The nanobody covered a patch of the Erwiniaceae protein YciN where one face of a helix lies alongside strands and their adjoining loops. The helix and loops offered mostly aromatic and aliphatic side chains, while the strands mixed valines with a lysine and an arginine. All structures and binding outcomes described here are in silico predictions, not measurements.

Target sequence: MSQQQAVNREHLLALAREMIVNHPDYFTGLSVDDVEQKGDVLVFRGNYYLDDQGLATAKSTTVFNVYKALAVNLSARYRLEK

Starting nanobody: EVQLVESGGGLVQAGGFLRLSCELRGSTSSFYVAAWFRQAPGKEREFVAGMLLSPSYAEFVKGRFTISRDNAKSTVYLQMSSLKPEDTAIYFCARSDAVSVIDNEQVMDYWGRGTQVTVSS

This is the structural model for those sequences.
């Protein structure tokens, strides 16, 4: 298992936002609001762009794929420091 | 309080089929990852299938199982076919509100008590 560097929440969110704006499927408004450590995994949260019925939209699919990429990439190298 | 209740397990002959159900009681949200895990005696619990928008399966499934959900009934299903003795295990329903991760037990927020599936030769 790779050694994960402990970093604070603000630093993780900044790294995530950098990856987001450089993502091929980026759209204006795509971002993250928070990050949480669950076991070995960083979980990013934010606006999922659900409709009024709580159902996924086309933007929701992009958000899910981007947040998955954030989790995979950043969990391999970082963990949230206390 | 969210509660997951599995049903549909039982004893079946090899080559047979079962449909497992998982009712999510006490929740009004339909925005979550639903997953099935299994644990055979003496083995670690392992991912079987999961779903947020589209299904994902462990490699050993090889098209034999289908996960689906009916949000109106707050119910998640696992349709199992071509069952083998090595599928014998306790099957657990799980839910995660961490919607970016689908196949990792560490992120599951809620677990059912499990339902036994036994596949005989």
């Amino acid at each position: 298992m790779s050694q994960q560097q402990a970093v604070n929440r603000e630093h993780l969110l900044a790294l995530a936002r950098e990856m987001i704006v450089n993502h091929p499927d980026y759209f204006t408004g795509l971002s993250v609001d928070d990050v949480e450590q669950k076991g070995d995994v960083l979980v990013f949260r934010g606006n999922y762009y659900l409709d009024d019925q709580g159902l996924a939209t086309a933007k929701s699919t992009t958000v899910f794929n981007v947040y998955k990429a954030l989790a995979v990439n950043l969990s391999a190298r970082y963990r949230l420091e206390k | 309080e969210v509660q997951l209740v599995e049903s549909g397990g039982g004893l079946v002959q090899a080559g047979g089929f079962l449909r497992l159900s998982c009712e999510l009681r006490g929740s009004t949200s339909s925005f979550y990852v639903a997953a099935w895990f299994r644990q055979a005696p003496g083995k670690e619990r392992e991912f079987v299938a999961g779903m947020l928008l589209s299904p994902s399966y462990a490699e050993f499934v090889k098209g034999r199982f289908t996960i689906s959900r009916d949000n109106a009934k707050s119910t998640v299903y696992l349709q199992m076919s071509s069952l083998k003795p090595e599928d014998t295990a306790i099957y657990f329903c799980a839910r995660s509100d961490a919607v970016s991760v689908i196949d990792n037990e560490q992120v599951m927020d809620y677990w059912g008590r499990g339902t036994q599936v036994t596949v005989s030769s």

Numbering runs sequentially along each chain, with no antibody scheme. At the start, the binder's F31 (CDR1), L52 and L53 (CDR2) gathered around the target's F64. CDR3 reached from the target's Y48 and Y67 across V43 and V41 to the G39–D40 loop, and its D109 formed a salt bridge with target K38. Each mutant was made from the baseline, the best design up to that point, and compared with it.

The predicted affinity conferred by S100G, in CDR3, roughly equalled that of the baseline. The serine had rested against Y67 on the target's helix, whereas glycine only grazed F64, Y67 and K68. The serine side chain therefore seemed to contribute little. The baseline was unchanged.

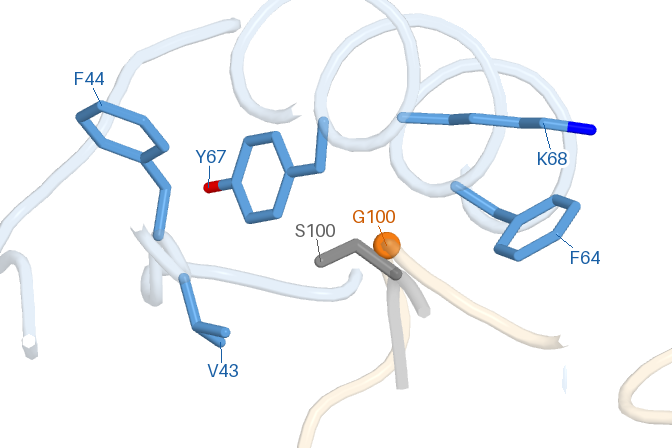
S100G near target F64, Y67 and K68, with the old side chain in gray, the new one in orange and target residues in blue. The close-ups each come from a single predicted structure, whose polar contacts are dashed; the text goes by what most predictions agree on, which may be fewer bonds.

Once N104V and D109L were made in CDR3, binding was expected to fall far below the baseline. N104 had lightly brushed target V41, and D109 had paired with K38. The mutant could not be placed reliably on the target. Leucine cannot balance a lysine's charge, a plausible cause, though the valine may also have mattered. Neither edit was kept.

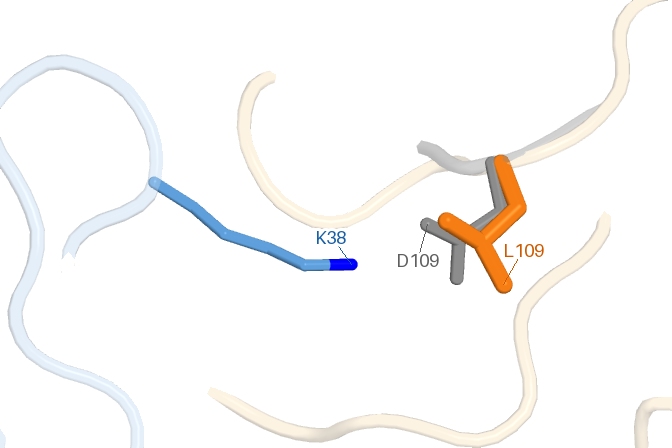
D109L near target K38, with the mutant laid onto the earlier design's pose.

With L53V in CDR2 and S100G in place, the target was predicted to be engaged better than by the baseline. L53 had touched target A56, T61 and F64, and the shorter valine retained only F64, while G100 again skimmed the helix. Elsewhere, binder D97 gained a salt bridge to target R45, V99 reached Y67, and V101 reached V41. Since S100G alone had been neutral, L53V probably helped, by itself or with the glycine, perhaps by letting CDR3 settle closer. This mutant became the baseline.

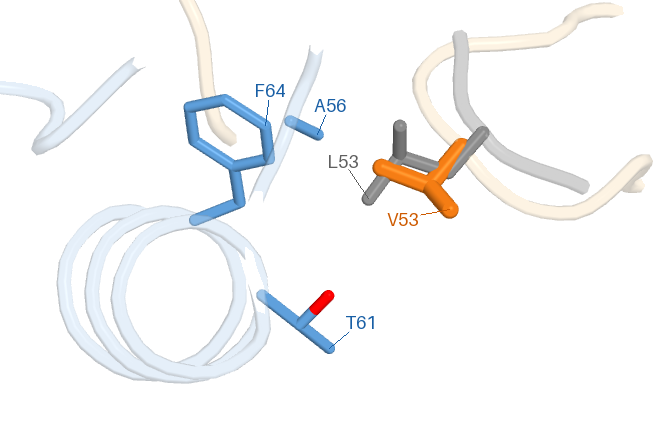
L53V beside target A56, T61 and F64.

Benchmarked against that baseline, the mutant with Y32W in CDR1 and N104G ranked far lower for predicted binding. Neither ring at position 32 held a lasting contact, and glycine gave up the asparagine's faint touch on target V41. Binder V99 also lost target Y67, and V101 lost V41. A bulkier CDR1 or a more flexible CDR3 could have disturbed the loops indirectly. Both edits were dropped.

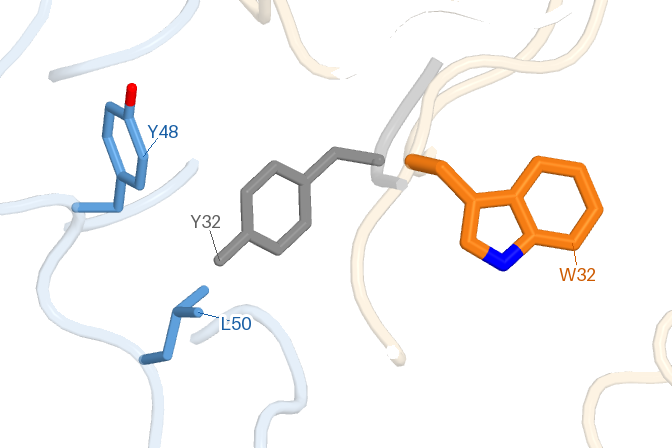
Y32W near target Y48 and L50.

When Y32F and V101Y were made, modelled recognition of the target deteriorated. Position 32 still had no stable partner. In CDR3, the tyrosine kept the valine's contact with target V41 and extended to K68 and A71 on the helix, but the bridge from binder D97 to target R45 disappeared. The ring may have gained its reach by displacing the loop. The baseline stood.

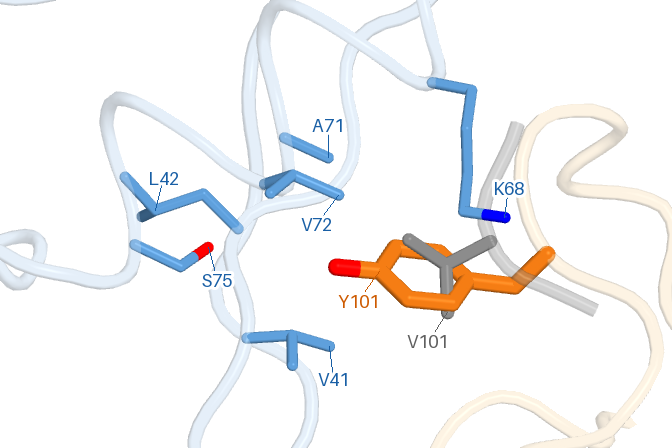
V101Y among target V41, K68, A71 and V72.

The mutant carrying A98D and V99F, both in CDR3, was predicted to bind more strongly than the baseline. Like the alanine, D98 lay against target V43, but it also formed salt bridges with K38 and R45, at the price of sitting near the like-charged E36. F99 kept target Y48 and F64 and exchanged Y67 for V63. Binder I102 gained target F64, while V53 lost it and D97 lost R45. An acid between basic residues and a ring in an aromatic patch both made chemical sense, although their shares could not be separated. The pair entered the baseline.

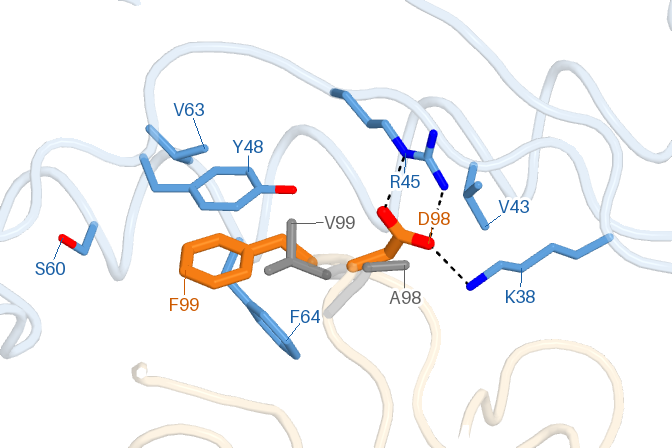
A98D and V99F with target K38, V43, R45, Y48, V63 and F64.

The computed affinity conferred by F31L and D98I trailed far behind that of the new baseline. F31, by now lying against target A56, gave way to a leucine with no persistent contact. I98 touched target K38 and V43 but could form no salt bridge, and binder V107 lost its backbone hydrogen bond to K38. Leaving the basic patch without this acid was a likely cost. The edits were discarded.

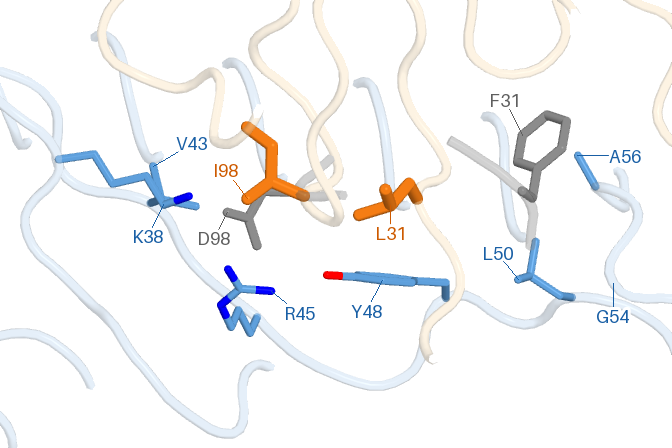
D98I and F31L with target K38, V43, R45, Y48, L50 and A56.

Once D98N and F99A were introduced, binding was expected to drop sharply from the baseline. Asparagine, similar in shape to aspartate but neutral, kept only target V43. Alanine stayed near Y48 and F64 but no longer reached V63, and binder I102 lost target F64. Binder D97 recovered R45, V53 recovered F64, and V107 leaned on K38, yet these apparently could not make up for the missing charge and ring. Neither edit was retained.

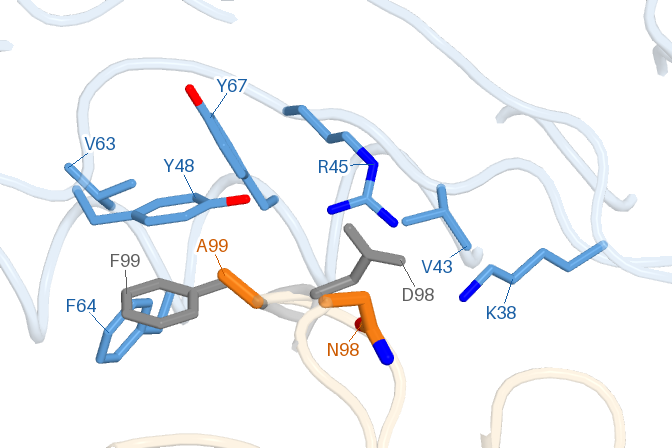
F99A and D98N with target K38, V43, R45, Y48, V63 and F64.

With F99T and V101F in place, the target was engaged worse in the prediction than by the baseline. Threonine held only target F64, giving up Y48 and V63. F101 added K68, A71 and V72 to the V41 contact, while binder I102 lost target F64 and V107 lost V41. A ring at 101 thus seemed a poor substitute for one at 99, and the baseline stayed.

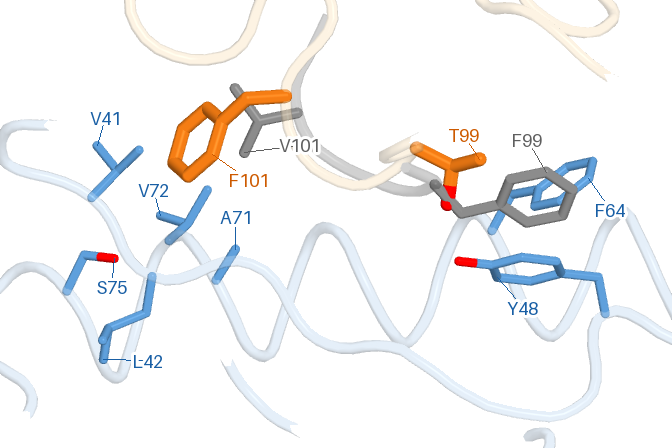
F99T and V101F with target V41, Y48, F64, A71 and V72.

Set against the baseline, the mutant with F31K and F99N ranked much lower for predicted binding. The lysine touched target L50 instead of A56. The asparagine left Y48, V63 and F64 for V43, although binder V53 regained F64. Both edits put polar groups beside a largely nonpolar surface, which probably offered little in return for stripping their water. They were not kept.

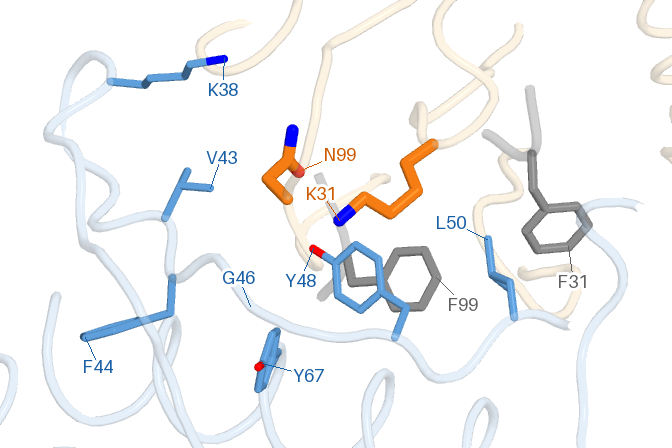
F99N and F31K with target V43, Y48, L50 and Y67.

When I102F and D109I were made in CDR3, predicted recognition deteriorated severely. F102 met target F64 just as the isoleucine had. I109 had no lasting partner in place of the K38 salt bridge, and nearby, binder Q106 slipped off target D40 and V107 lost its backbone hydrogen bond to K38. This suggested that D109 helped hold that stretch of loop down, though the new ring could not be excluded as a cause. The baseline remained.

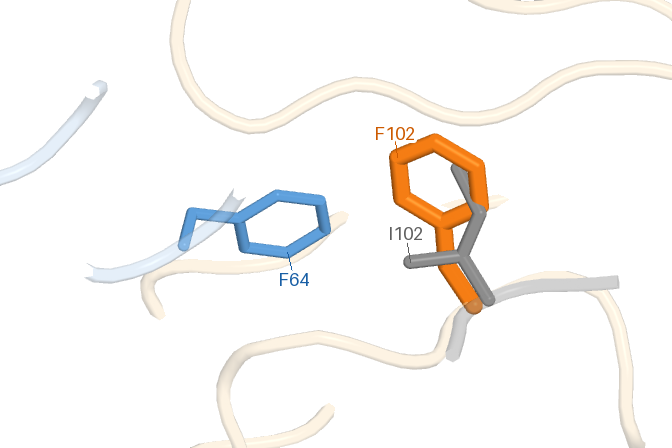
I102F beside target F64.

The D109E mutant was predicted to bind far less strongly than the baseline. Glutamate preserved the salt bridge with target K38, but the backbone hydrogen bond from binder V107 to that lysine was lost. As the only edit, it showed that charge alone did not satisfy this position in the model. The extra methylene presumably pushed the loop out of alignment, and aspartate was retained.

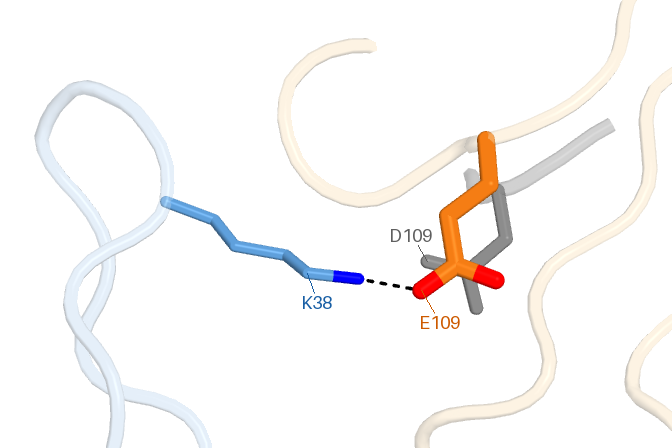
D109E beside target K38.

The predicted affinity conferred by N104W and Q106Y, in CDR3, fell far short of the baseline's. N104 had grazed target V41, while Q106 had lain over G39 and D40 and hydrogen-bonded to the D40 backbone. No dependable binding arrangement emerged for the mutant. The large rings may have been too bulky for this turn of the target, and neither was adopted.

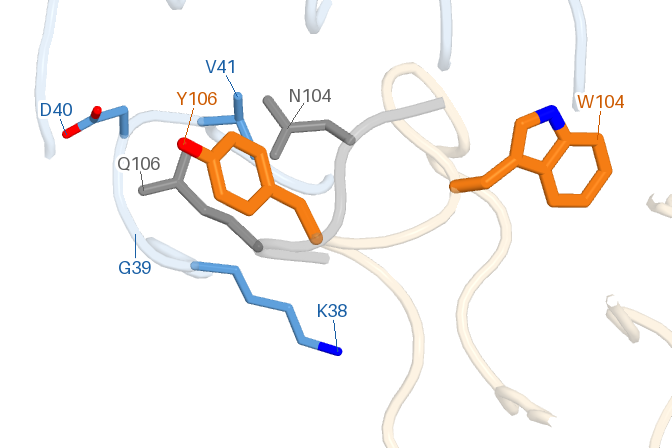
Q106Y and N104W near target K38, G39, D40 and V41.

Once F99N and V107I were combined in CDR3, binding was expected to decrease greatly relative to the baseline. This time N99 stayed against target Y48 and F64 but lost V63. I107 kept the backbone hydrogen bond to K38 yet lost V41. Binder Q106 came away from target D40, while V53 picked up A56. Poorer nonpolar packing at either edited site could account for the result. The baseline was left alone.

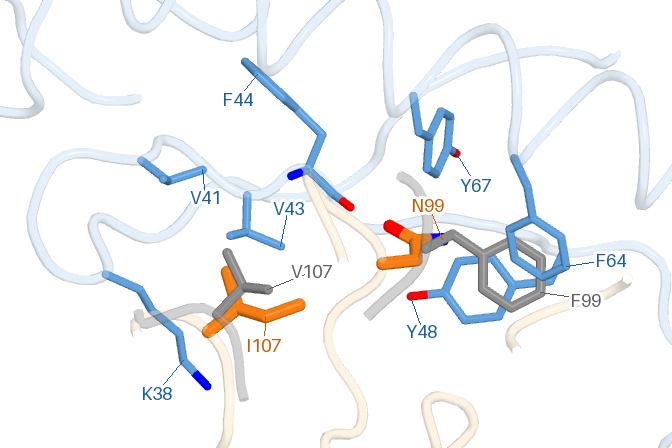
F99N and V107I with target K38, V41, Y48 and F64.

With V33T in CDR1, the target was predicted to be engaged about as well as by the baseline. Valine had only skimmed target F64, and the similarly sized threonine made no regular contact. Binder F31 gained F64 as I102 lost it, so the changes may have cancelled. The edit was not carried forward.

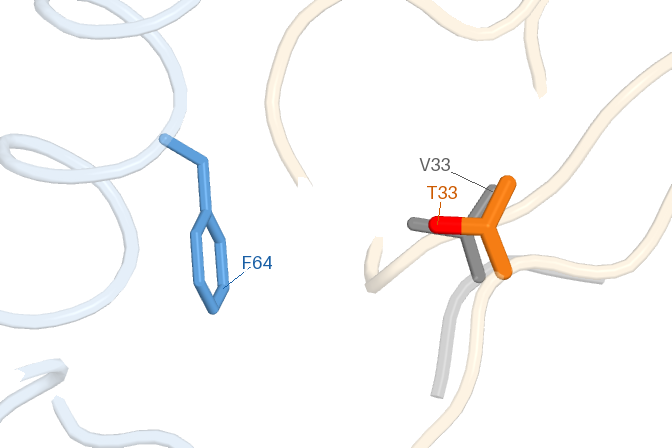
V33T near target F64.

Compared with the baseline, the mutant with F31M and F99E ranked far lower for computed binding. F31 had touched target A56, and F99 had covered Y48, V63 and F64. The model found no convincing placement for the mutant. Burying a carboxylate in that nonpolar patch would be costly, although the methionine's part was unresolved. Both edits were set aside.

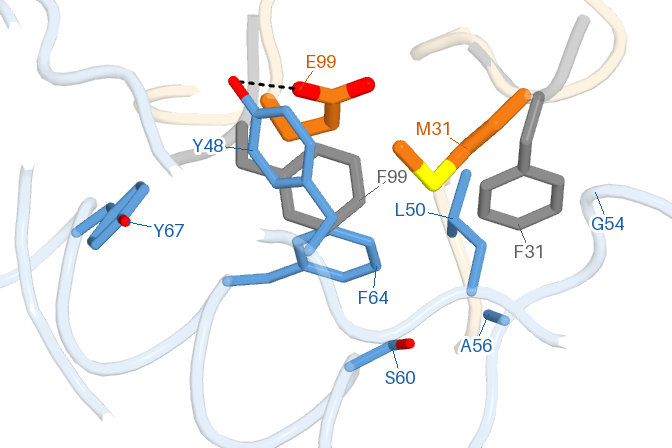
F99E and F31M near target Y48, L50, A56 and F64.

When D97Y was made in CDR3, predicted recognition of the target improved. Aspartate and tyrosine alike made only glancing contact with target Y48, so the contacts did not explain the gain. D97 had already lost its bridge to R45, and may have been a spare charge beside binder D98. This mutant became the baseline.

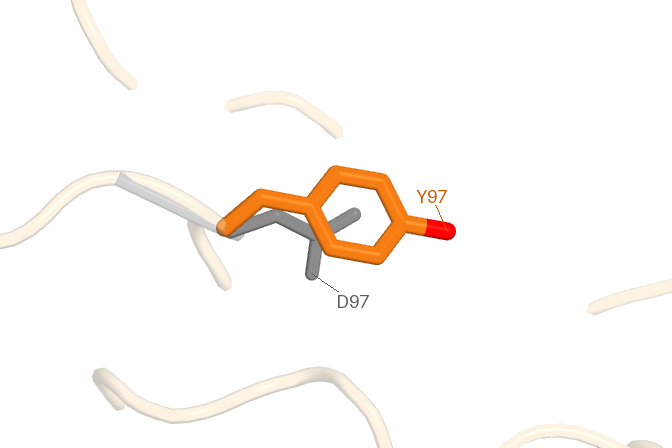
D97Y, with no target residue close enough to be drawn.

The G100L mutant was predicted to bind much more weakly than this baseline. Glycine had sat lightly against target F64, Y67 and K68, and with leucine no trustworthy complex was obtained. Since serine had been tolerated earlier, lack of room beside the helix seemed likelier than a strict need for glycine. G100 stayed.

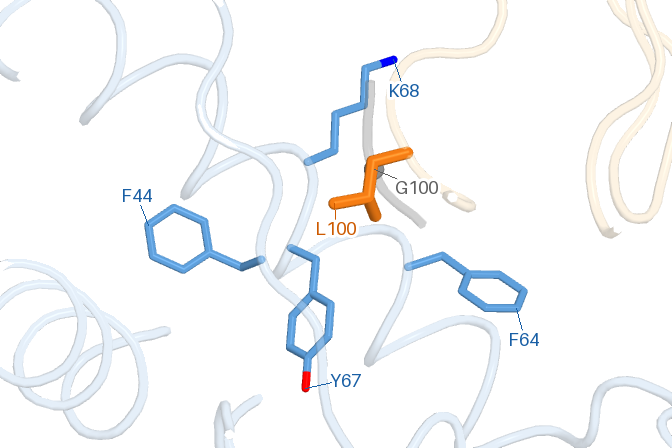
G100L near target F64, Y67 and K68.

The modelled affinity conferred by F99Y and G100R lagged far behind the baseline's. F99 had been nestled among target Y48, S60, V63, F64 and Y67, with G100 just brushing the helix. The mutant's position on the target was uncertain. Arginine would bring bulk and positive charge next to target K68, consistent with the leucine result, so the tyrosine could not be judged separately. Neither edit was kept.

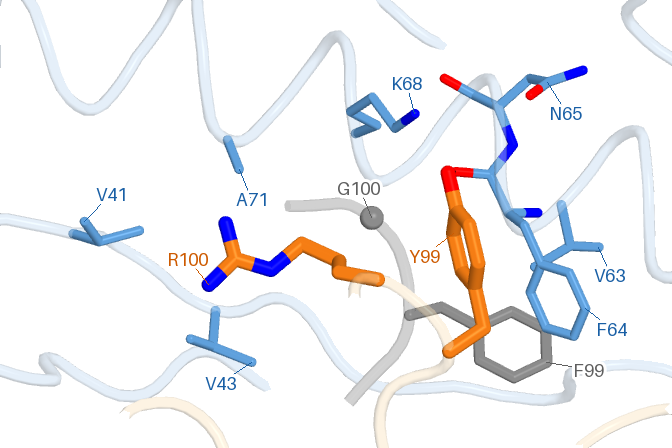
F99Y and G100R near target V63, F64 and K68.

The best design overall carried L53V, D97Y, A98D, V99F and S100G. It ranked far above the starting nanobody for predicted binding, with a confidently modelled interface.

Final nanobody: EVQLVESGGGLVQAGGFLRLSCELRGSTSSFYVAAWFRQAPGKEREFVAGMLVSPSYAEFVKGRFTISRDNAKSTVYLQMSSLKPEDTAIYFCARSYDFGVIDNEQVMDYWGRGTQVTVSS

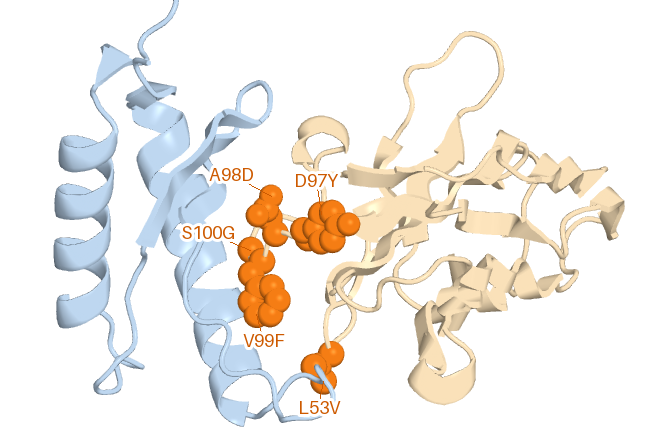
The whole final complex, with the target in pale blue, the binder in pale orange and side chains that differ from the start as orange spheres.

The predictions favored a binder that served both the nonpolar and the basic parts of this surface. On the nonpolar side, they favored phenylalanine at binder position 99, set among target Y48, V63, F64 and Y67, with L52 and I102 also against F64 and a very small residue at 100. In the final model, binder Y32 covered target Y48 and L50, and framework N71 touched L55. On the basic side, they favored aspartate at 98, between target K38 and R45, and aspartate specifically at 109, paired with K38. Binder V101, N104 and V107 covered target V41, while Q106 and V107 hydrogen-bonded to the target's D40 and K38. Valine at 53 and tyrosine at 97 were also favored, for less direct reasons.

The clearest things to avoid, by these predictions, were bulk at 100 and a longer acid at 109. Removing the charge at 98 or 109, putting small or polar residues at 99, placing rings at 101 and replacing F31 or N104 also accompanied weaker predicted binding, though always alongside another edit.